The target is a DUF1508 domain-containing protein from Candidatus Yanofskybacteria.

Target sequence: MKKILNVKTKYGSFNCIFESEKDIGGYSVEAKNVQGAVSWGKNINEAKRMIVEAVEGAIEAKAIFRIQ

Starting antibody Fv, numbered sequentially along each chain: VH: QVQLPESGPRLVKPSETLSLTCSVSGESISNDYYQWTWIRQHPGKGLEWIGNINGNGLAEYSPSLKTRLTISIDTSKNQFYLRLNSATAADTAVYYCARSRDVEVDGRWGYNVMDVWGQGTTVTVSS VL: DIVMTQSPLSLPVTPGEPASISCRSSQSLLYSSGKNLLDWYLQKPGQSPQLLIYLASNRFSGVPDRFSGSGSGTYFTLKISRVEAEDVGVYYCMQDYDIPYTFGQGTKVEIK

Structure prediction before any mutation:
């Protein structure tokens, strides 16, 4: 079952979709409105930290592309 | 001020369900930046993490208790709950609820600490 | 499960003297971010636990500066530079690296 949690990052807050994984355990997570920001954590707190990192990385990569 | 009083029966018979309520005041339980946590302390022993639940209902359980354990939340009452089925003497403990808050460290988020605790309630499982 | 081992389990102290408590984990608590996922709590007599130190070395709001935490990986230390009577109680380290989140067995600090 999917649950939405607002997650703070250094670039603002993002709604992220969390879902427990039956087969591998842990939680898959995807940030809404941030292309390619998906991750997984072995527990909720790790999944949260991992999606923060994915969101920040995706935003920073776009910034580098625009400079170039 | 945030307060987290625990309540429920203090005596539970073996094989019955242990049920506790944590009533949150001074703070909305549905706040996305908090987790709501159950901890217990066995007689003369240390602390044991039981599990937690977010305001959206996303819950996480200690593996050793998972098959007997349900943590739930009622945002309209600003309460969260512990249910532990098939109680045994090993479940005798002081039960605490706690708030886990996401703290910013070096401009980064995703680190939770239990910064507010309830006063604790003693539950005895005995005939 | 990550096993947390505290030493000593009992620590009688004289007020004004330093105190040191160690905590060892059965696996590294150093997360990829460079943070150690280790917290310290104090349970004063008759009270609920209260947070002292988070992420190995950060003092929580309102905690006196005589408390300090250090360490990395599998070995961590809580120090009280000058023990006061109000510092008596049981000190617990806790890892929040992996579920189940686990505590050390506690170190009872008392005035001798």
């Amino acid at each position: 079952m999917k649950k939405i949690l607002n997650v703070k990052t250094k670039y603002g807050s993002f709604n992220c979709i969390f879902e427990s994984e039956k087969d591998i355990g842990g939680y898959s997570v995807e940030a809404k409105n941030v292309q390619g920001a998906v991750s997984w954590g072995k527990n909720i707190n790790e999944a949260k930290r991992m999606i923060v990192e994915a969101v920040e990385g995706a935003i920073e990569a776009k910034a580098i592309f625009r400079i170039q | 001020q945030v307060q987290l009083p625990e309540s429920g029966p203090r005596l539970v018979k073996p094989s019955e369900t242990l049920s506790l309520t944590c009533s949150v005041s001074g703070e909305s339980i549905s706040n996305d930046y908090y987790q709501w946590t159950w901890i217990r302390q066995h007689p003369g022993k240390g602390l044991e993490w039981i599990g937690n639940i977010n305001g959206n209902g996303l819950a996480e359980y200690s593996p050793s208790l998972k098959t007997r354990l349900t943590i739930s939340i009622d945002t309209s009452k600003n309460q969260f709950y512990l249910r532990l089925n098939s109680a045994t003497a090993a479940d005798t403990a002081v039960y605490y609820c706690a708030r886990s808050r996401d703290v910013e460290v070096d401009g980064r988020w995703g680190y939770n600490v239990m910064d507010v605790w309830g006063q604790g309630t003693t539950v005895t499982v005995s005939s | 499960d990550i096993v947390m081992t505290q030493s000593p389990l009992s620590l009688p102290v004289t007020p004004g003297e330093p105190a040191s408590i160690s905590c060892r984990s059965s696996q590294s608590l150093l997360y990829s971010s460079g943070k150690n996922l280790l917290d310290w709590y104090l349970q004063k007599p008759g009270q609920s636990p209260q947070l002292l130190i988070y992420l190995a070395s950060n003092r929580f709001s309102g905690v006196p500066d005589r408390f300090s935490g250090s360490g990395s990986g599998t070995y961590f230390t809580l120090k009280i530079s000058r023990v006061e009577a109000e510092d008596v109680g049981v000190y617990y380290c806790m890892q929040d690296y992996d579920i189940p989140y686990t505590f050390g067995q506690g170190t009872k600090v008392e005035i001798k």

All structures and binding changes described here are computed predictions, not experimental observations.

## Mutant 1

The model says heavy G110D/N112H plus light I99L greatly weakens the interface. In the starting design, heavy G110 sits close to target helix residues N45, K48 and R49, heavy N112 rests against target N45, and light I99 grazes target N43. Larger side chains may crowd the helix, but the mutant has no reliable pose to check. The start remains the working design.

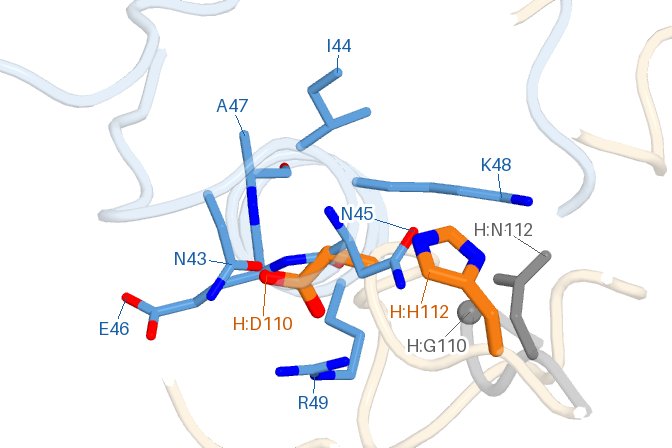
Heavy G110D/N112H laid onto the earlier pose near target N45, K48 and R49, with old side chains gray, new ones orange and target residues blue. Only one of the repeated predictions is pictured each time, with dashes for its possible hydrogen bonds; the text counts only contacts that most of the models share.

## Mutant 2

It would seem that heavy D32F/N54I plus light Y97H leaves predicted affinity much lower. Heavy D32 lies against target L5 and N6 and hydrogen-bonds to the N6 backbone, which a phenylalanine side chain cannot do. Heavy N54 skims target L5 and I44, while light Y97 leans on target K42. Losing that bond is a plausible cost, though the mutant cannot be placed with confidence.

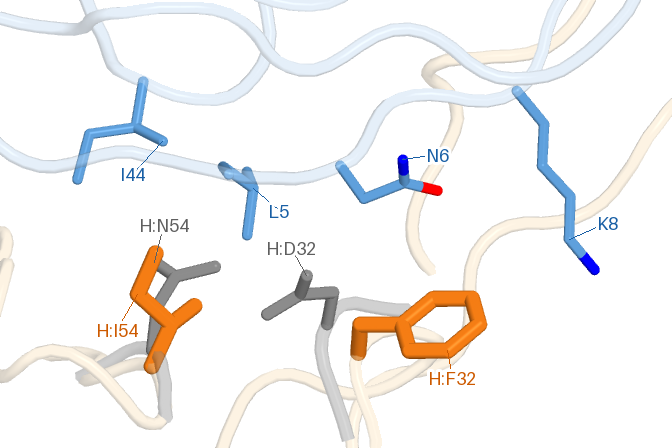
Heavy D32F/N54I overlaid on the earlier pose, beside target L5, N6, K8 and I44.

## Mutant 3

When introduced into this binder, heavy N54F/Y111W plus light I99R is predicted to impair binding severely. All three swaps add bulk: heavy 54 near target L5 and I44, heavy 111 against target R49, and light 99 beside target N43. Crowding is a reasonable guess, but no dependable pose emerges.

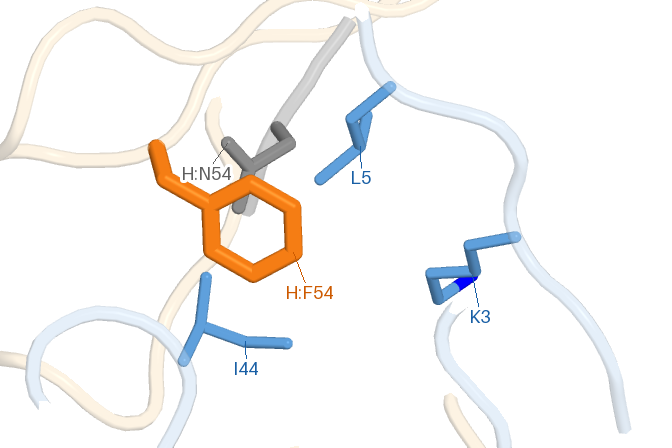
Heavy N54F with target K3, L5 and I44.

## Mutant 4

In the model, heavy G110L plus light L37P/Y101G weakens the interface sharply. The original residues only brush the target, heavy G110 along the helix, light L37 at R49 and light Y101 at N43 and N45. The new binding geometry is uncertain. Exchanging glycines and adding a proline alters backbone freedom, so the loops themselves may change shape.

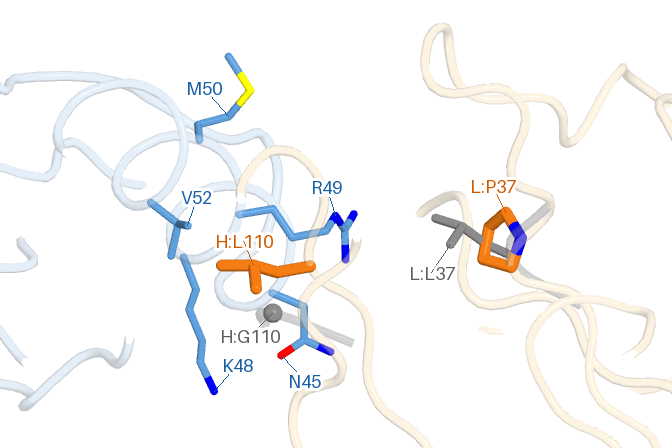
Heavy G110L and light L37P on the earlier pose, near target N45, K48, R49, M50 and V52.

## Mutant 5

Heavy Y33D/N56K appears to leave computed affinity far lower. Heavy Y33 hydrogen-bonds to target N6 and covers N6 and K8, while heavy N56 bonds to target K3 and the I4 backbone. Aspartate gives up the ring's surface, and lysine brings a positive charge toward target K3. Either could hurt, though there is no trustworthy pose to tell us.

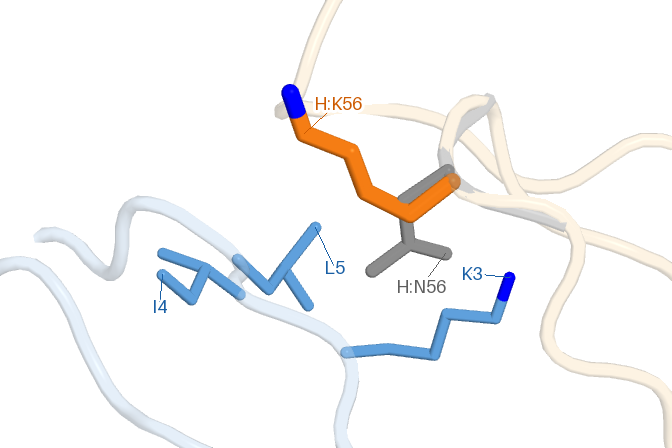
Heavy N56K superposed on the earlier pose, alongside target K3, I4 and L5.

## Mutant 6

Introducing heavy N56T/E60D greatly improves predicted binding. Heavy T56 settles against target K3, giving up the asparagine's bond to the target I4 backbone. Heavy D60 keeps the glutamate's contacts with target N43 and I44, including the bond to the I44 backbone, and adds a hydrogen bond to target Y27.

Farther off, light D98 gains a salt bridge to target K42, and light Y101 a hydrogen bond to target N45. The shorter acid may let the whole Fv seat better, although neither swap is tested alone. This becomes the working design.

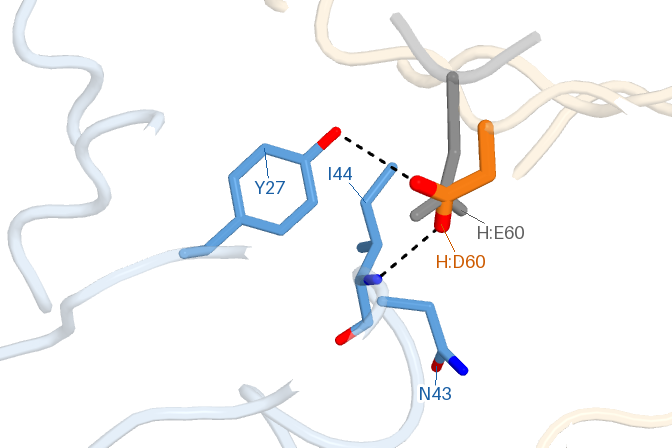
Heavy E60D with target Y27, N43 and I44.

## Mutant 7

The model says heavy N54L plus light Y97S leaves the interface about as strong as before. Leucine turns a glancing contact with target L5 and I44 into proper packing, a natural match for two aliphatic side chains. Light 97 stays peripheral, grazing target R49 as tyrosine and K42, N43 and R49 as serine. The added packing brings no net gain, and the working design stands.

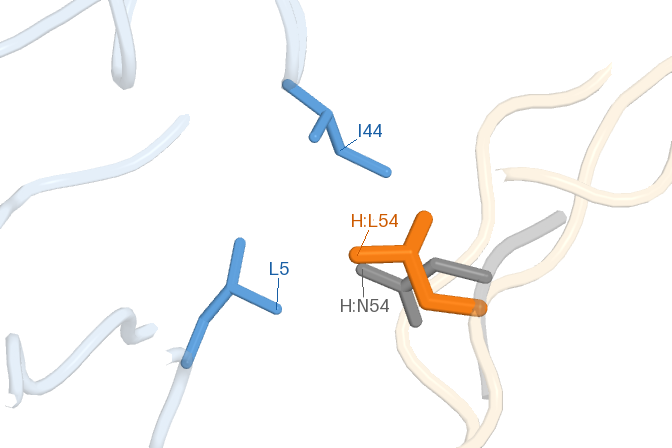
Heavy N54L beside target L5 and I44.

## Mutant 8

It would seem that heavy T56W/D60V/G110Y leaves predicted affinity much lower. Valine cannot reproduce the hydrogen bonds from the heavy D60 carboxylate, and large rings replace small residues beside target K3 and the target helix. With no convincing pose, lost bonds and crowding cannot be told apart.

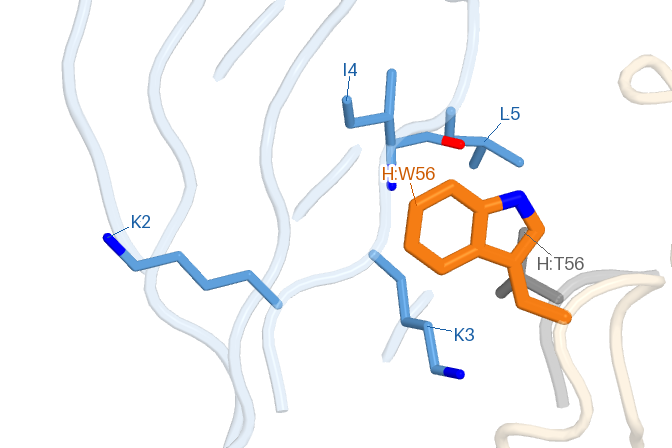
Heavy T56W placed on the earlier pose, next to target K2, K3, I4 and L5.

## Mutant 9

Put into the working design, heavy N54L/A59K plus light S33D improves modelled binding. Heavy L54 again nestles against target L5 and I44. Heavy 59 bonds to target Y27 through its backbone, so lysine preserves that link. Light 33 shifts from a faint contact with target E53 to one with R49, and heavy T56 loses its packing against target K3.

Heavy N54L also appeared in the neutral seventh mutant, so the contacts do not settle where the gain comes from. All three swaps are carried forward.

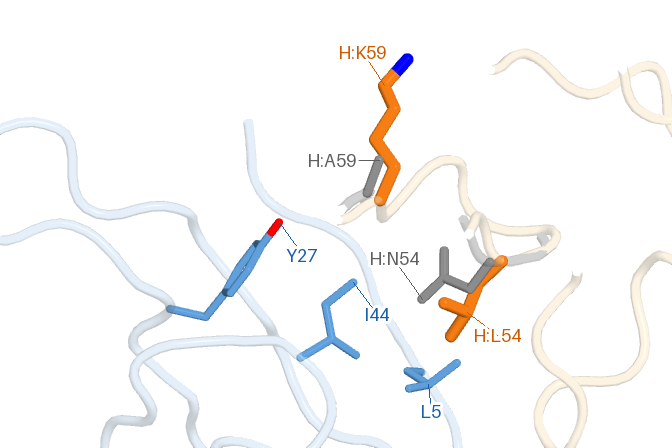
Heavy N54L/A59K with target L5, Y27 and I44.

## Mutant 10

According to the model, heavy L58M/R108K plus light Y31D strengthens the interface. The flexible methionine keeps the leucine's contacts with target K3, F18 and I44 and trades Y27 for L5. Heavy K108 gives up packing against target V52 but forms salt bridges to both E53 and E56, where arginine reached only E56.

Light D31 exchanges the tyrosine's hydrogen bond to target E46, and its packing against E46 and R49, for a salt bridge to R49. Heavy T56 regains its packing on target K3, while light D33 comes close to the like-charged target E53. Better charge pairing along the helix and a snugger hydrophobic fit may both contribute. This is now the working design.

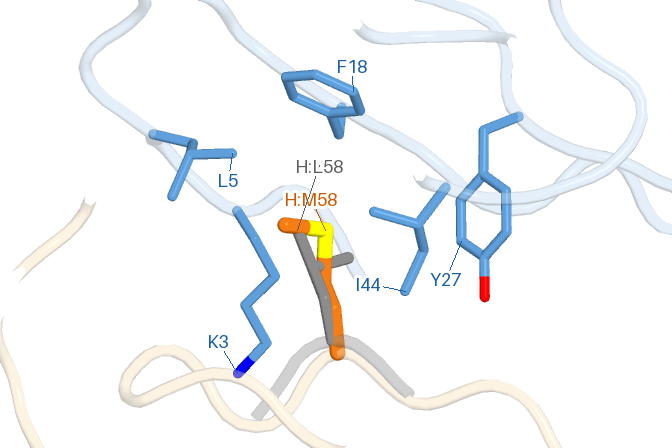
Heavy L58M among target K3, L5, F18, Y27 and I44.

## Mutant 11

Light S32T/Y97F/Y101P seems to leave computed affinity lower. Light 32 loses a slight contact with target M50, and light 97, formerly near target K42, N43 and R49, now skims only R49. Proline removes the light Y101 hydrogen bond to target N45. The links from heavy D60 to target Y27 and light D31 to target R49 also go, suggesting a disturbance that spreads beyond the swapped positions.

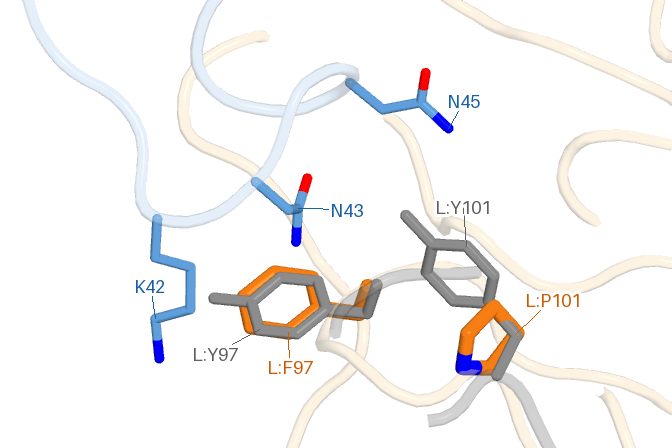
Light Y97F/Y101P near target K42, N43 and N45.

## Mutant 12

In this binder, heavy G110N/N112S is predicted to impair binding. Heavy N110 gains packing against target R49 and V52, but the short S112 loses the asparagine's hydrogen bond to target K48. Heavy W109 also comes off target T9, and light D31 loses its salt bridge to target R49. The new packing apparently does not repay these losses.

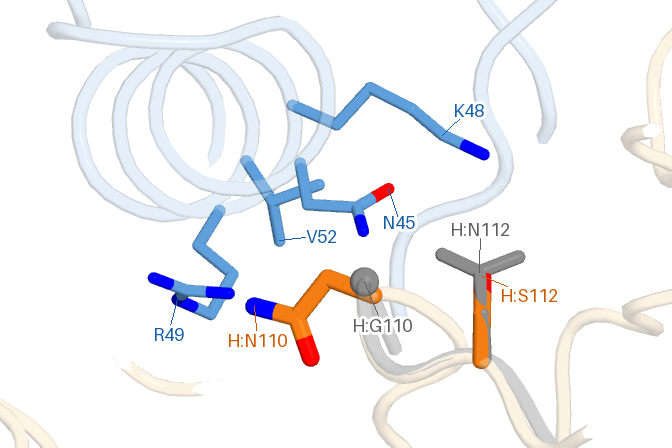
Heavy G110N/N112S with target N45, K48, R49 and V52.

## Mutant 13

The model says heavy G110S plus light I99N weakens the interface greatly. Serine rests against target R49, while light 99, which had packed against target N43, now hardly reaches it. Heavy G107 gains a backbone hydrogen bond with target K10, but heavy D60 and N112 lose their bonds to target Y27 and K48. Even a small side chain at heavy 110 may shift the loop, though losing the isoleucine could matter as much.

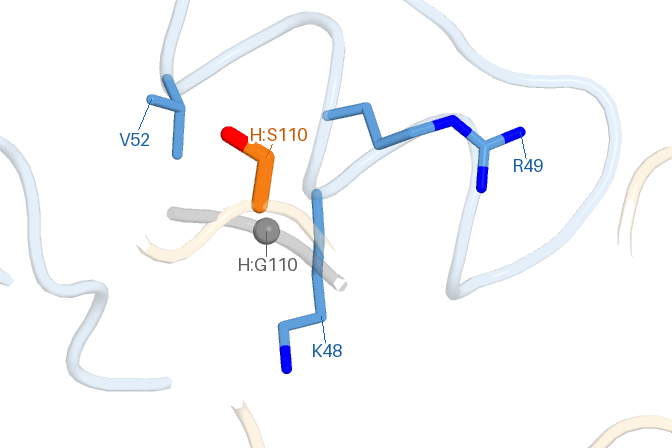
Heavy G110S beside target K48, R49 and V52.

## Mutant 14

It would seem that heavy Y33I/K59Y plus light D33A leaves predicted affinity about where it was. Heavy I33 keeps contact with target K8 but lets go of N6, and heavy Y59 retains the backbone bond to target Y27. Heavy T56 loses its packing on target K3, and heavy D60 its bond to target Y27. Light A33 removes the like-charge contact with target E53, which may offset these costs. The swaps are not kept.

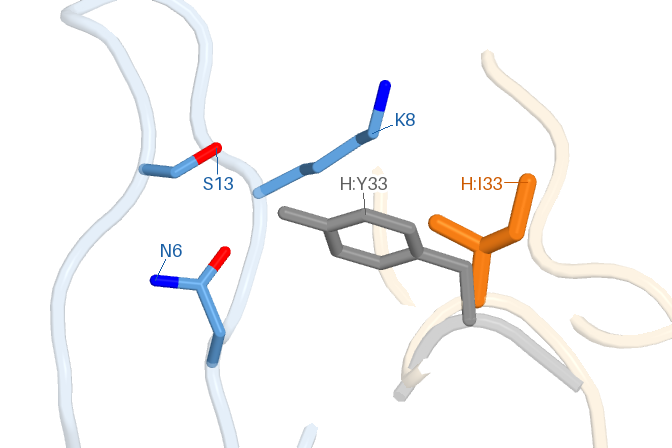
Heavy Y33I with target N6, K8 and S13.

## Mutant 15

Once introduced, heavy D32G/D102E plus light Y101L severely impairs modelled binding. Glycine abandons the hold of heavy D32 on target L5 and N6. Heavy E102 keeps its charge yet loses the salt bridge to target K48, suggesting that reach matters here. Light L101 cannot replace the tyrosine's bond to target N45. In addition, heavy D60 loses its bond to target Y27, and heavy K108 parts from target E53 and approaches the like-charged K10.

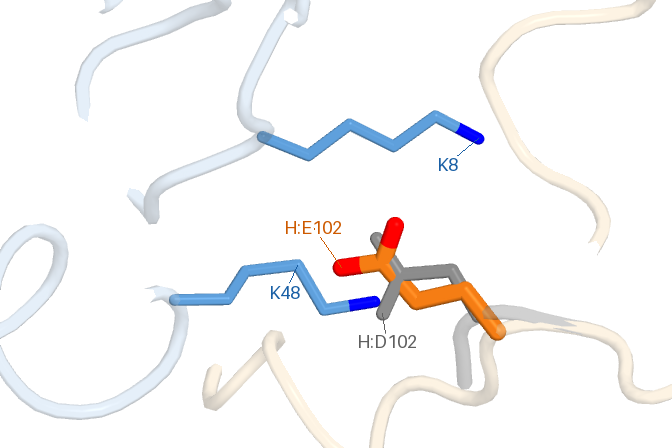
Heavy D102E near target K8 and K48.

## What the target asks of a binder

The best design is mutant 10, carrying heavy N54L/N56T/L58M/A59K/E60D/R108K and light Y31D/S33D. It has a confidently modelled interface and is predicted to bind far better than the start.

Its sequence: VH: QVQLPESGPRLVKPSETLSLTCSVSGESISNDYYQWTWIRQHPGKGLEWIGNILGTGMKDYSPSLKTRLTISIDTSKNQFYLRLNSATAADTAVYYCARSRDVEVDGKWGYNVMDVWGQGTTVTVSS VL: DIVMTQSPLSLPVTPGEPASISCRSSQSLLDSDGKNLLDWYLQKPGQSPQLLIYLASNRFSGVPDRFSGSGSGTYFTLKISRVEAEDVGVYYCMQDYDIPYTFGQGTKVEIK

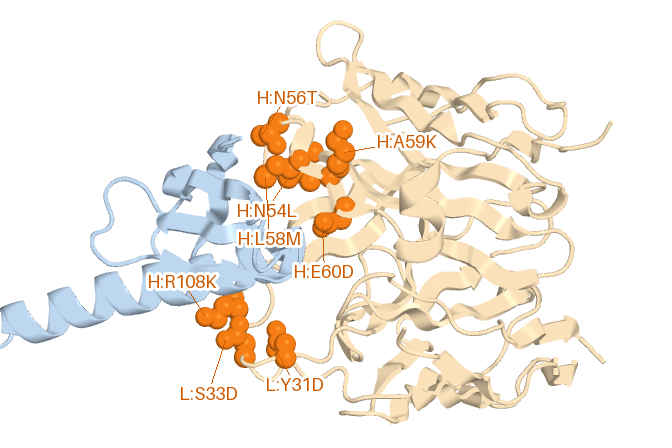
The whole final complex, with the target pale blue, the binder pale orange and side chains that differ from the start as orange spheres.

The predictions favor flexible or aliphatic side chains, heavy L54 and M58, on the hydrophobic patch formed by target L5, F18 and I44. Beside them they favor compact polar residues, heavy T56 at target K3 and heavy D60 at target Y27 and the I44 backbone. Heavy 59 binds through its backbone and accepts varied side chains. Heavy D32 and Y33 hold the target strand around N6, though isoleucine is tolerated at 33 in one combination.

Along the target helix, they favor complementary charges: heavy D102 for K48, light D31 for R49, and heavy K108 for E53 and E56. Hydrogen bonds from heavy Q35 and light Y101 to target N45, and from heavy N112 to target K48, complete that face.

They argue against replacing heavy G110, D32 or N112, or light I99 or Y101, and against long or bulky residues at heavy 56. Every mutant that does so fares worse, but each carries several swaps, so these preferences remain inferences.